# Interface chemistry of a minibinder for a Thiomicrorhabdus regulator

The target is a helix-turn-helix transcriptional regulator from Thiomicrorhabdus.

Target sequence: MLIEDTILTTGPTYIYAREPDALKNWLISCKGEAEIIHNLEVLNEVPQLEDSIIFLHKSDEVNDSLIKGLSQQGAKILLFSNKPETQEGLHYFSLGIRGYLNTFANQERIHQAMETINQGHIWLGQNIMQAMIQGLTTPSTLVNESWRDILTEREIEVVEQVIDGHSNKEIARILDITERTVKAHLQHIFQKFETKDRLSLAMKIKNWGND

Starting binder sequence: NDDDSPEERDRRLEHAVMKILSVAFYFLADPDADRDKAIKEITDKYDEYKKKNPDQTDSIKVLKAFRDLAIKLVKAR

Predicted complex (target, then binder):
Amino acid sequence: MLIEDTILTTGPTYIYAREPDALKNWLISCKGEAEIIHNLEVLNEVPQLEDSIIFLHKSDEVNDSLIKGLSQQGAKILLFSNKPETQEGLHYFSLGIRGYLNTFANQERIHQAMETINQGHIWLGQNIMQAMIQGLTTPSTLVNESWRDILTEREIEVVEQVIDGHSNKEIARILDITERTVKAHLQHIFQKFETKDRLSLAMKIKNWGND
Amino acid sequence: NDDDSPEERDRRLEHAVMKILSVAFYFLADPDADRDKAIKEITDKYDEYKKKNPDQTDSIKVLKAFRDLAIKLVKAR
Repeated sequence: MLIEDTILTTGPTYIYAREPDALKNWLISCKGEAEIIHNLEVLNEVPQLEDSIIFLHKSDEVNDSLIKGLSQQGAKILLFSNKPETQEGLHYFSLGIRGYLNTFANQERIHQAMETINQGHIWLGQNIMQAMIQGLTTPSTLVNESWRDILTEREIEVVEQVIDGHSNKEIARILDITERTVKAHLQHIFQKFETKDRLSLAMKIKNWGND
Repeated sequence: NDDDSPEERDRRLEHAVMKILSVAFYFLADPDADRDKAIKEITDKYDEYKKKNPDQTDSIKVLKAFRDLAIKLVKAR
């Protein structure tokens, strides 16, 4: 075997899109090497589902039985939702999807998801991971916001966007600053809270004052 | 070590979370999967992260929470 026995043999990519505004972006993310499926029943007749990638828009035609069946045949389903939600994601992951994204996710995010699922792992967006962190910490009716007192106003704005699950690029756009400036703010924020990453920052803020 | 950027630390923890949750969800989606093997694999991936990142105390707490969630998901079936 001349290659590293990599499992990066790409199978076919199929796109089922009920959102025309997303289709172009999805095709670009696949470098135009996808087959557009207009009828889900066609997927029962394709010659190769094993190791295929399916861009599947969540719609009334997409039911649990379909997802479970496609997954059992070895398809790597990327499920796109117009309004991603944690419990919905957990449900469909338990049925065998490999990734769960916003319908309008940018090309970089879609590419990362494709790489991750081709490596045999699931893909979760930062916003879902942040929501899971919020649900994993002990609930408190005594919200302590004194963490704001050690930050500048701009640093507070950055932290709020991090907790909402936005990437540095998204934060830069939202706050009308550069991504480099966001990174600089985050470095100072991490130093002030003695944390090393965004998920640990989110957990520490959620638990603020409970130490 | 001192060249380890915040973005690299983010990516490393997020990938560890995805790896742990992958084990749980592959178990849930496969009726023939071995529960004890899944729990061991989840635990091993947590231990691997902890060994490679021993000074990342708060990040380890996050991954521990996801380990416990993943085990809970596996045990709930």

All structures and outcomes described here are computed, and none rests on a measurement.

## The centre of helix 1

The first variant, M18D, replaces a binder methionine that lies against target W123 and L124. Predicted binding is much weaker, and no reliable pose emerges. In this sequence, aspartate apparently cannot compensate for the lost nonpolar contact.

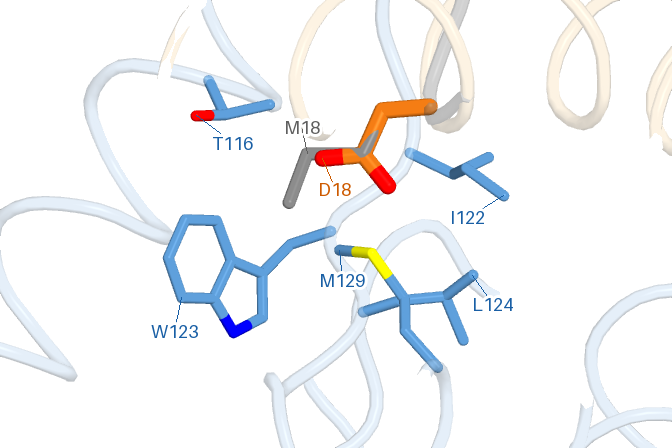
Binder M18D, overlaid on the earlier pose, with the old side chain gray, the new one orange and target residues, including W123 and L124, blue. In every panel, a dashed line is a polar contact in that particular model; the discussion ignores those that don't recur across predictions.

L21A and S22L alter a leucine touching target M132 and a serine hydrogen-bonded to the backbone of target I122. The pair is predicted to impair binding severely. The binder's placement becomes uncertain, perhaps because alanine leaves a gap or leucine lacks serine's hydroxyl.

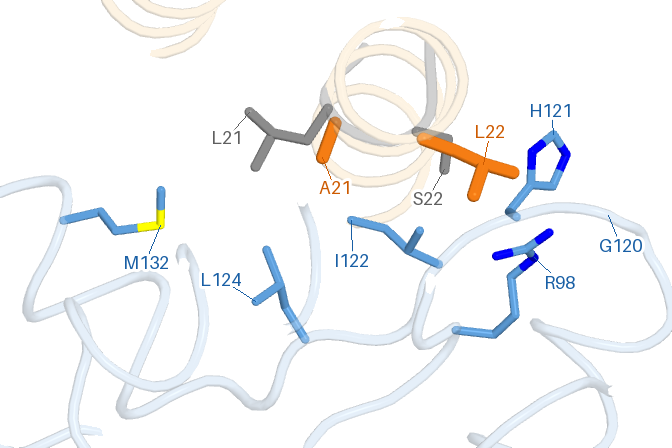
Binder S22L and L21A, overlaid on the earlier pose, with target I122 and M132.

E14L removes a glutamate resting on target M129. This variant is predicted to bind far more weakly. Leucine still meets M129, but the binder shifts, and its P6, E7 and R9 lose interactions with target F190, K183 and K196. A polar side chain may suit this position better.

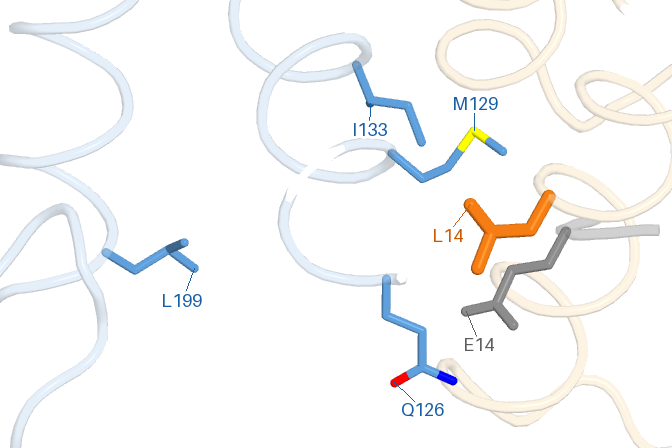
Binder E14L with target Q126, M129, I133 and L199.

## Along helix 1 and the approach to helix 3

The next variant combines P6K, D10S, F25Y and S59A. On the target, the proline touches F190, the aspartate bonds to the R198 backbone, the phenylalanine contacts L90, F93 and I122, and the serine bonds to D197. Together the mutations are predicted to diminish binding greatly. No dependable pose results, and their effects cannot be separated.

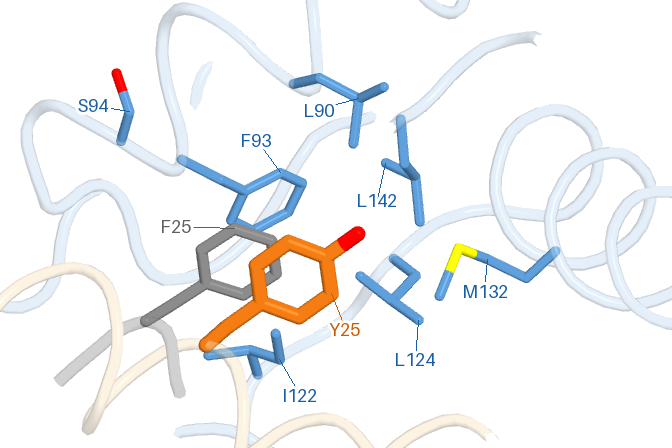
Binder F25Y with target L90, F93, S94 and I122.

E7W replaces a glutamate salt-bridged to target K183, while M18L changes the methionine beside target W123 and L124. Predicted binding is weaker. Tryptophan lies against target K183 and L186, and leucine against I122, L124 and M129. This packing probably fails to repay the lost charge pair or W123 contact.

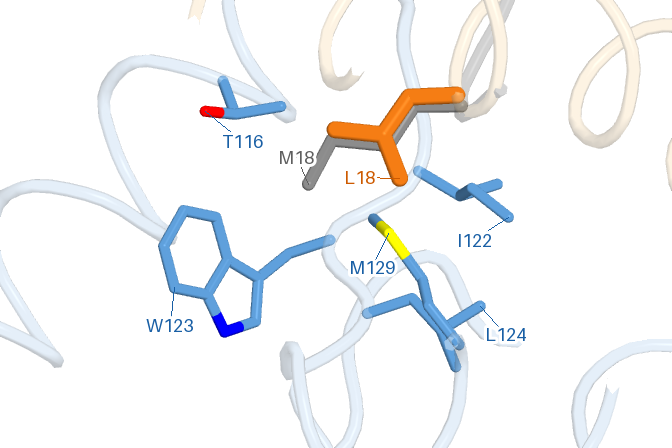
Binder M18L with target I122, W123, L124 and M129.

Q56M and S59N change a loop residue touching target K196 and the serine bonded to target D197. They are predicted to weaken binding. Neither replacement holds a steady contact, the pose moves, and binder E7 loses its salt bridge. One or both original residues may help orient the binder.

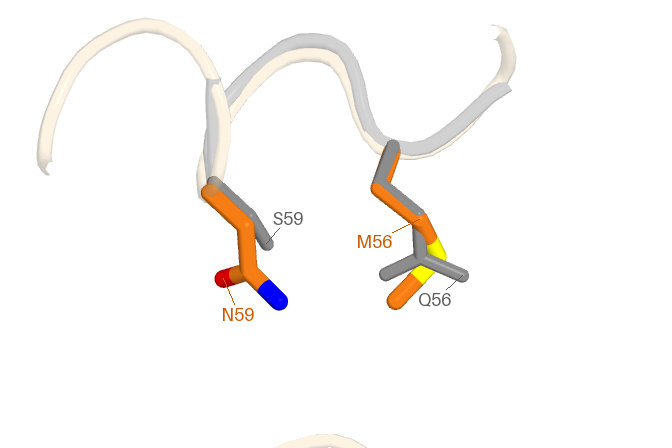
Binder S59N and Q56M, with the old binder overlaid on the new pose and no target residues drawn.

P6N and F25N put asparagines in place of the proline on target F190 and the ring among target L90, F93 and I122. Predicted binding is far weaker, with no well-defined pose. A small amide is plausibly a poor partner for either nonpolar surface.

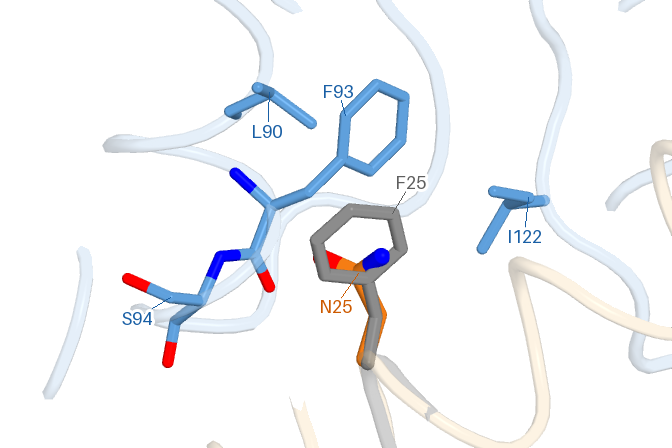
Binder F25N, overlaid on the earlier pose, with target L90, F93 and I122.

## Around target I122 and M132

S22T modifies the serine bonded to the target I122 backbone, and R77K changes a terminal residue with no lasting target contact. The pair is predicted to improve binding and becomes the running best, so later variants carry both mutations. Threonine keeps the hydrogen bond and adds contact with target H121, although binder Y26 loses its packing against target G120. Since K77 also makes no lasting contact, threonine's extra methyl group is a plausible explanation, but neither mutation is tested alone.

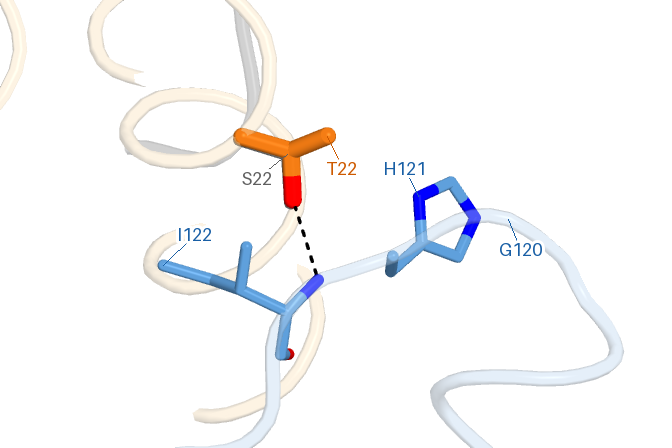
Binder S22T with target G120, H121 and I122.

L21Q and Q56R replace the residues touching target M132 and K196, respectively. Compared with the new running best, the variant is predicted to bind much more weakly. Its pose is unresolved; an amide beside methionine and a positive charge near lysine could each be unfavorable.

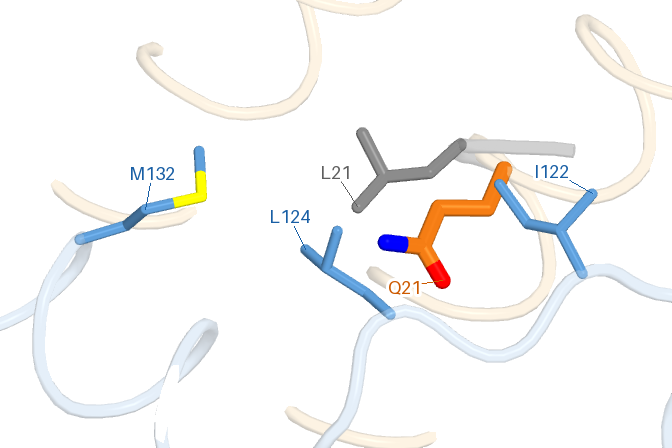
Binder L21Q with target I122, L124 and M132.

D10Q neutralizes an aspartate that bonds to the target R198 backbone but sits near the like-charged D197. It comes with L21H, at the leucine facing target M132. The combination is predicted to weaken binding sharply. Glutamine touches R198 without the hydrogen bond, histidine still meets M132, and binder R9 and E14 lose bonds to target K196 and Q126. These losses seem to outweigh any relief of repulsion.

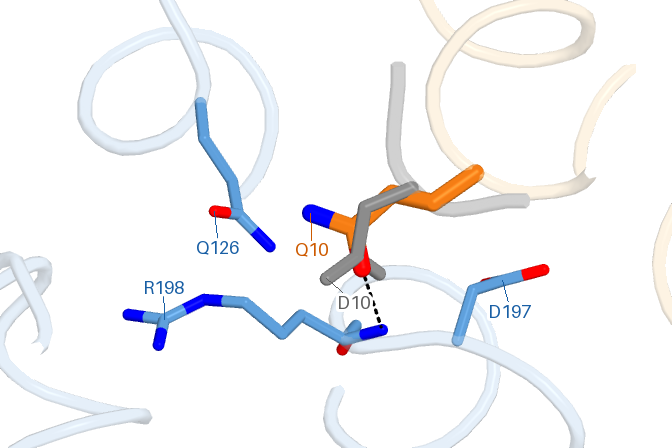
Binder D10Q with target Q126, D197 and R198.

## The aromatic contacts and their surroundings

D10A, A29P, D58G and F66Y enter together. Binder D10 bonds to target R198, A29 grazes target S94 to G96, D58 pairs with target K204, and F66 lies on target M132, I133 and L136. Predicted binding is much weaker. In a shifted pose, A10 and G58 make no stable contact, proline meets target L95 and G96, and tyrosine bonds to the backbone of target M129 and Q130. The new contacts apparently do not replace those surrendered.

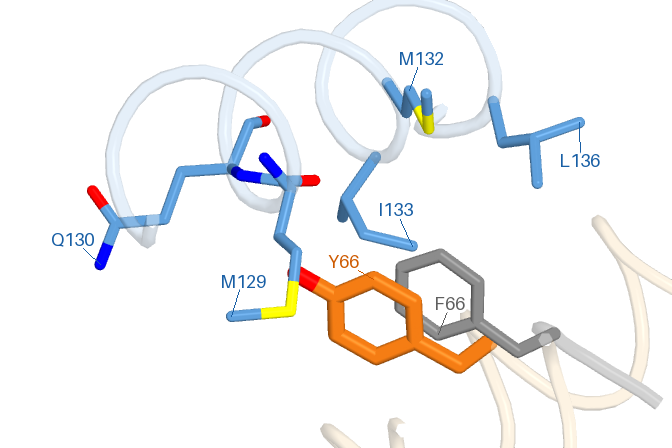
Binder F66Y with target M129, Q130, M132, I133 and L136.

F66Y alone adds a hydroxyl to the ring lying on target M132, I133 and L136. It is predicted to impair binding greatly, and the binder cannot be placed reliably. This hydrophobic patch probably accommodates the polar group poorly.

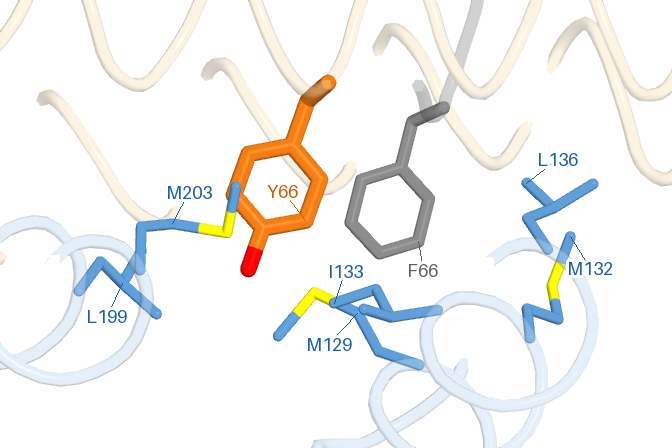
Binder F66Y with target M132, I133, L136, L199 and M203.

L21K, F25G, Y26E and A29G alter the leucine on target M132, the ring near target F93, a tyrosine bonded to target R98 and G120, and the alanine skirting target L95. The variant is predicted to bind far more weakly. No trustworthy pose remains, plausibly because much of the packing surface disappears and glycines destabilize the helix.

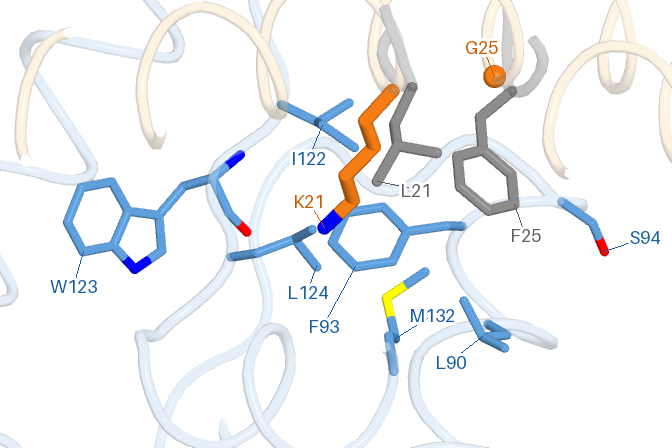
Binder F25G and L21K, overlaid on the earlier pose, with target F93, I122 and M132.

Another variant joins L13Y, E14S, F25Y and S59R. On the target, the leucine contacts D197 and L199, the glutamate Q126 and M129, the phenylalanine the F93 patch, and the serine D197. These mutations are predicted to diminish binding severely. Crowding by the larger side chains is possible, but without a dependable pose the cause stays open.

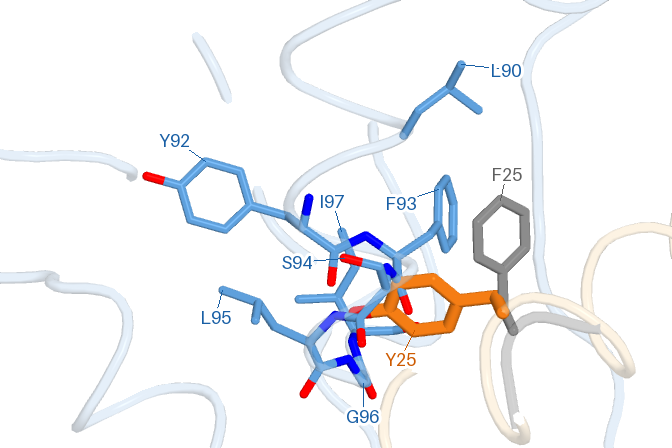
Binder F25Y, overlaid on the earlier pose, with target L90, F93 and S94.

E7V and F25L replace the salt-bridge partner of target K183 and the ring contacting target L90, F93, S94 and I122. Predicted binding is much weaker, and the pose is uncertain. The lost charge, leucine's smaller surface or both may be responsible.

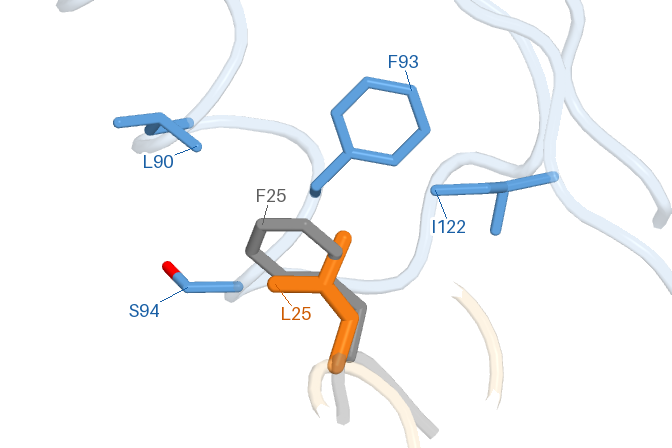
Binder F25L with target L90, F93, S94 and I122.

## Near the target loop from G120 to G125

T22Y and A65F enlarge the threonine against target H121 and I122 and an alanine just within reach of target L136 and M203. The pair is predicted to weaken binding greatly. No convincing pose emerges, which suggests too little room for a ring at one or both sites.

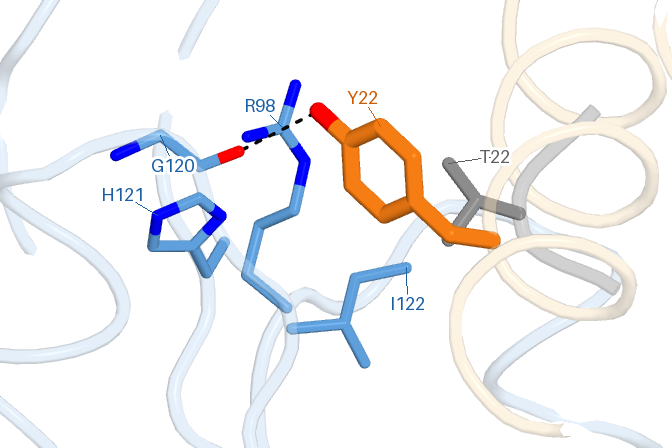
Binder T22Y with target R98, G120, H121 and I122.

M18D recurs, now in the running best, where the methionine contacts target W123, L124 and M129. It is predicted to strengthen binding and is carried forward. Aspartate hydrogen-bonds to the target L124 backbone, while binder E14, S59 and F66 gain interactions with target Q126, S200 and M129, respectively. Only S22T and R77K distinguish this variant from the first, which has the opposite outcome. T22, one helical turn away, may help position the carboxylate, although the contacts do not establish why the effect reverses.

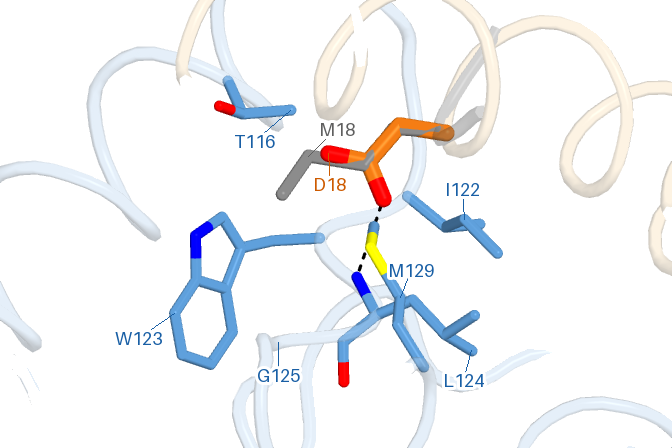
Binder M18D with target T116, I122, W123, L124 and M129.

L21M comes with D47E, K61E and K75E. Binder L21 now only brushes target I122 and L124, K61 scarcely reaches target M203, and D47 and K75 have no persistent target contact. The set is predicted to boost binding and becomes the running best. Methionine settles against target L124 and M132, while the glutamates add no contacts. Its longer, flexible side chain may fill the space better, though the charge changes could also contribute.

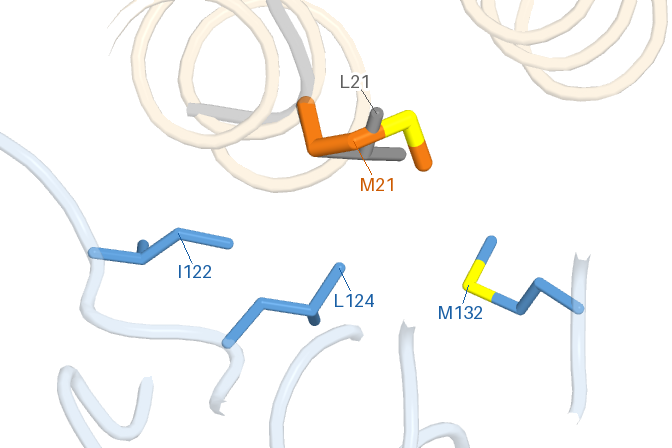
Binder L21M with target I122, L124 and M132.

## The whole interface

The best design overall carries M18D, L21M, S22T, D47E, K61E, K75E and R77K. It is predicted to bind far more tightly than the starting design, with a confidently modelled interface.

Final binder sequence: NDDDSPEERDRRLEHAVDKIMTVAFYFLADPDADRDKAIKEITDKYEEYKKKNPDQTDSIEVLKAFRDLAIKLVEAK

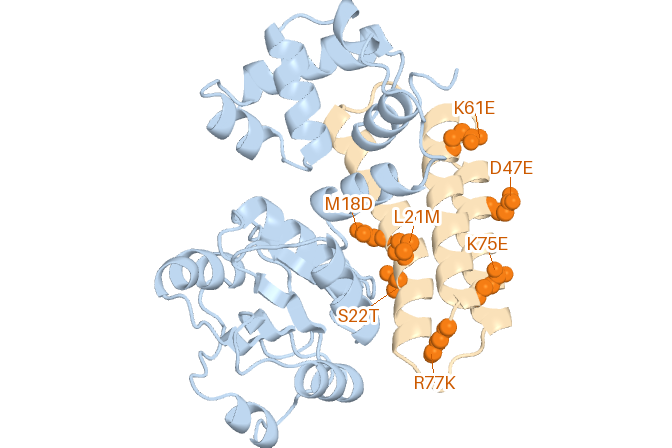
The final complex, with the target pale blue, the binder pale orange and side chains that differ from the start as orange spheres.

The predictions favor a nonpolar centre: binder F25 against target L90, F93 and I122, M21 against target L124 and M132, and F66 against target M129, M132, I133 and L136. Beside it, they favor short polar side chains that bond to the target backbone, with T22 reaching I122 and D18 reaching L124. That aspartate is favored only with S22T and R77K present.

Around this centre, the favored designs keep salt bridges from binder E7 and D58 to target K183 and K204, and hydrogen bonds from binder D10, E14 and S59 to target R198, Q126 and D197. The predictions argue most directly against leucine at binder position 14 and tyrosine at 66, each tested alone. Less certainly, because these mutations come in combinations, they disfavor small or polar residues at 21, bulky ones at 22, and replacing F25 or S59.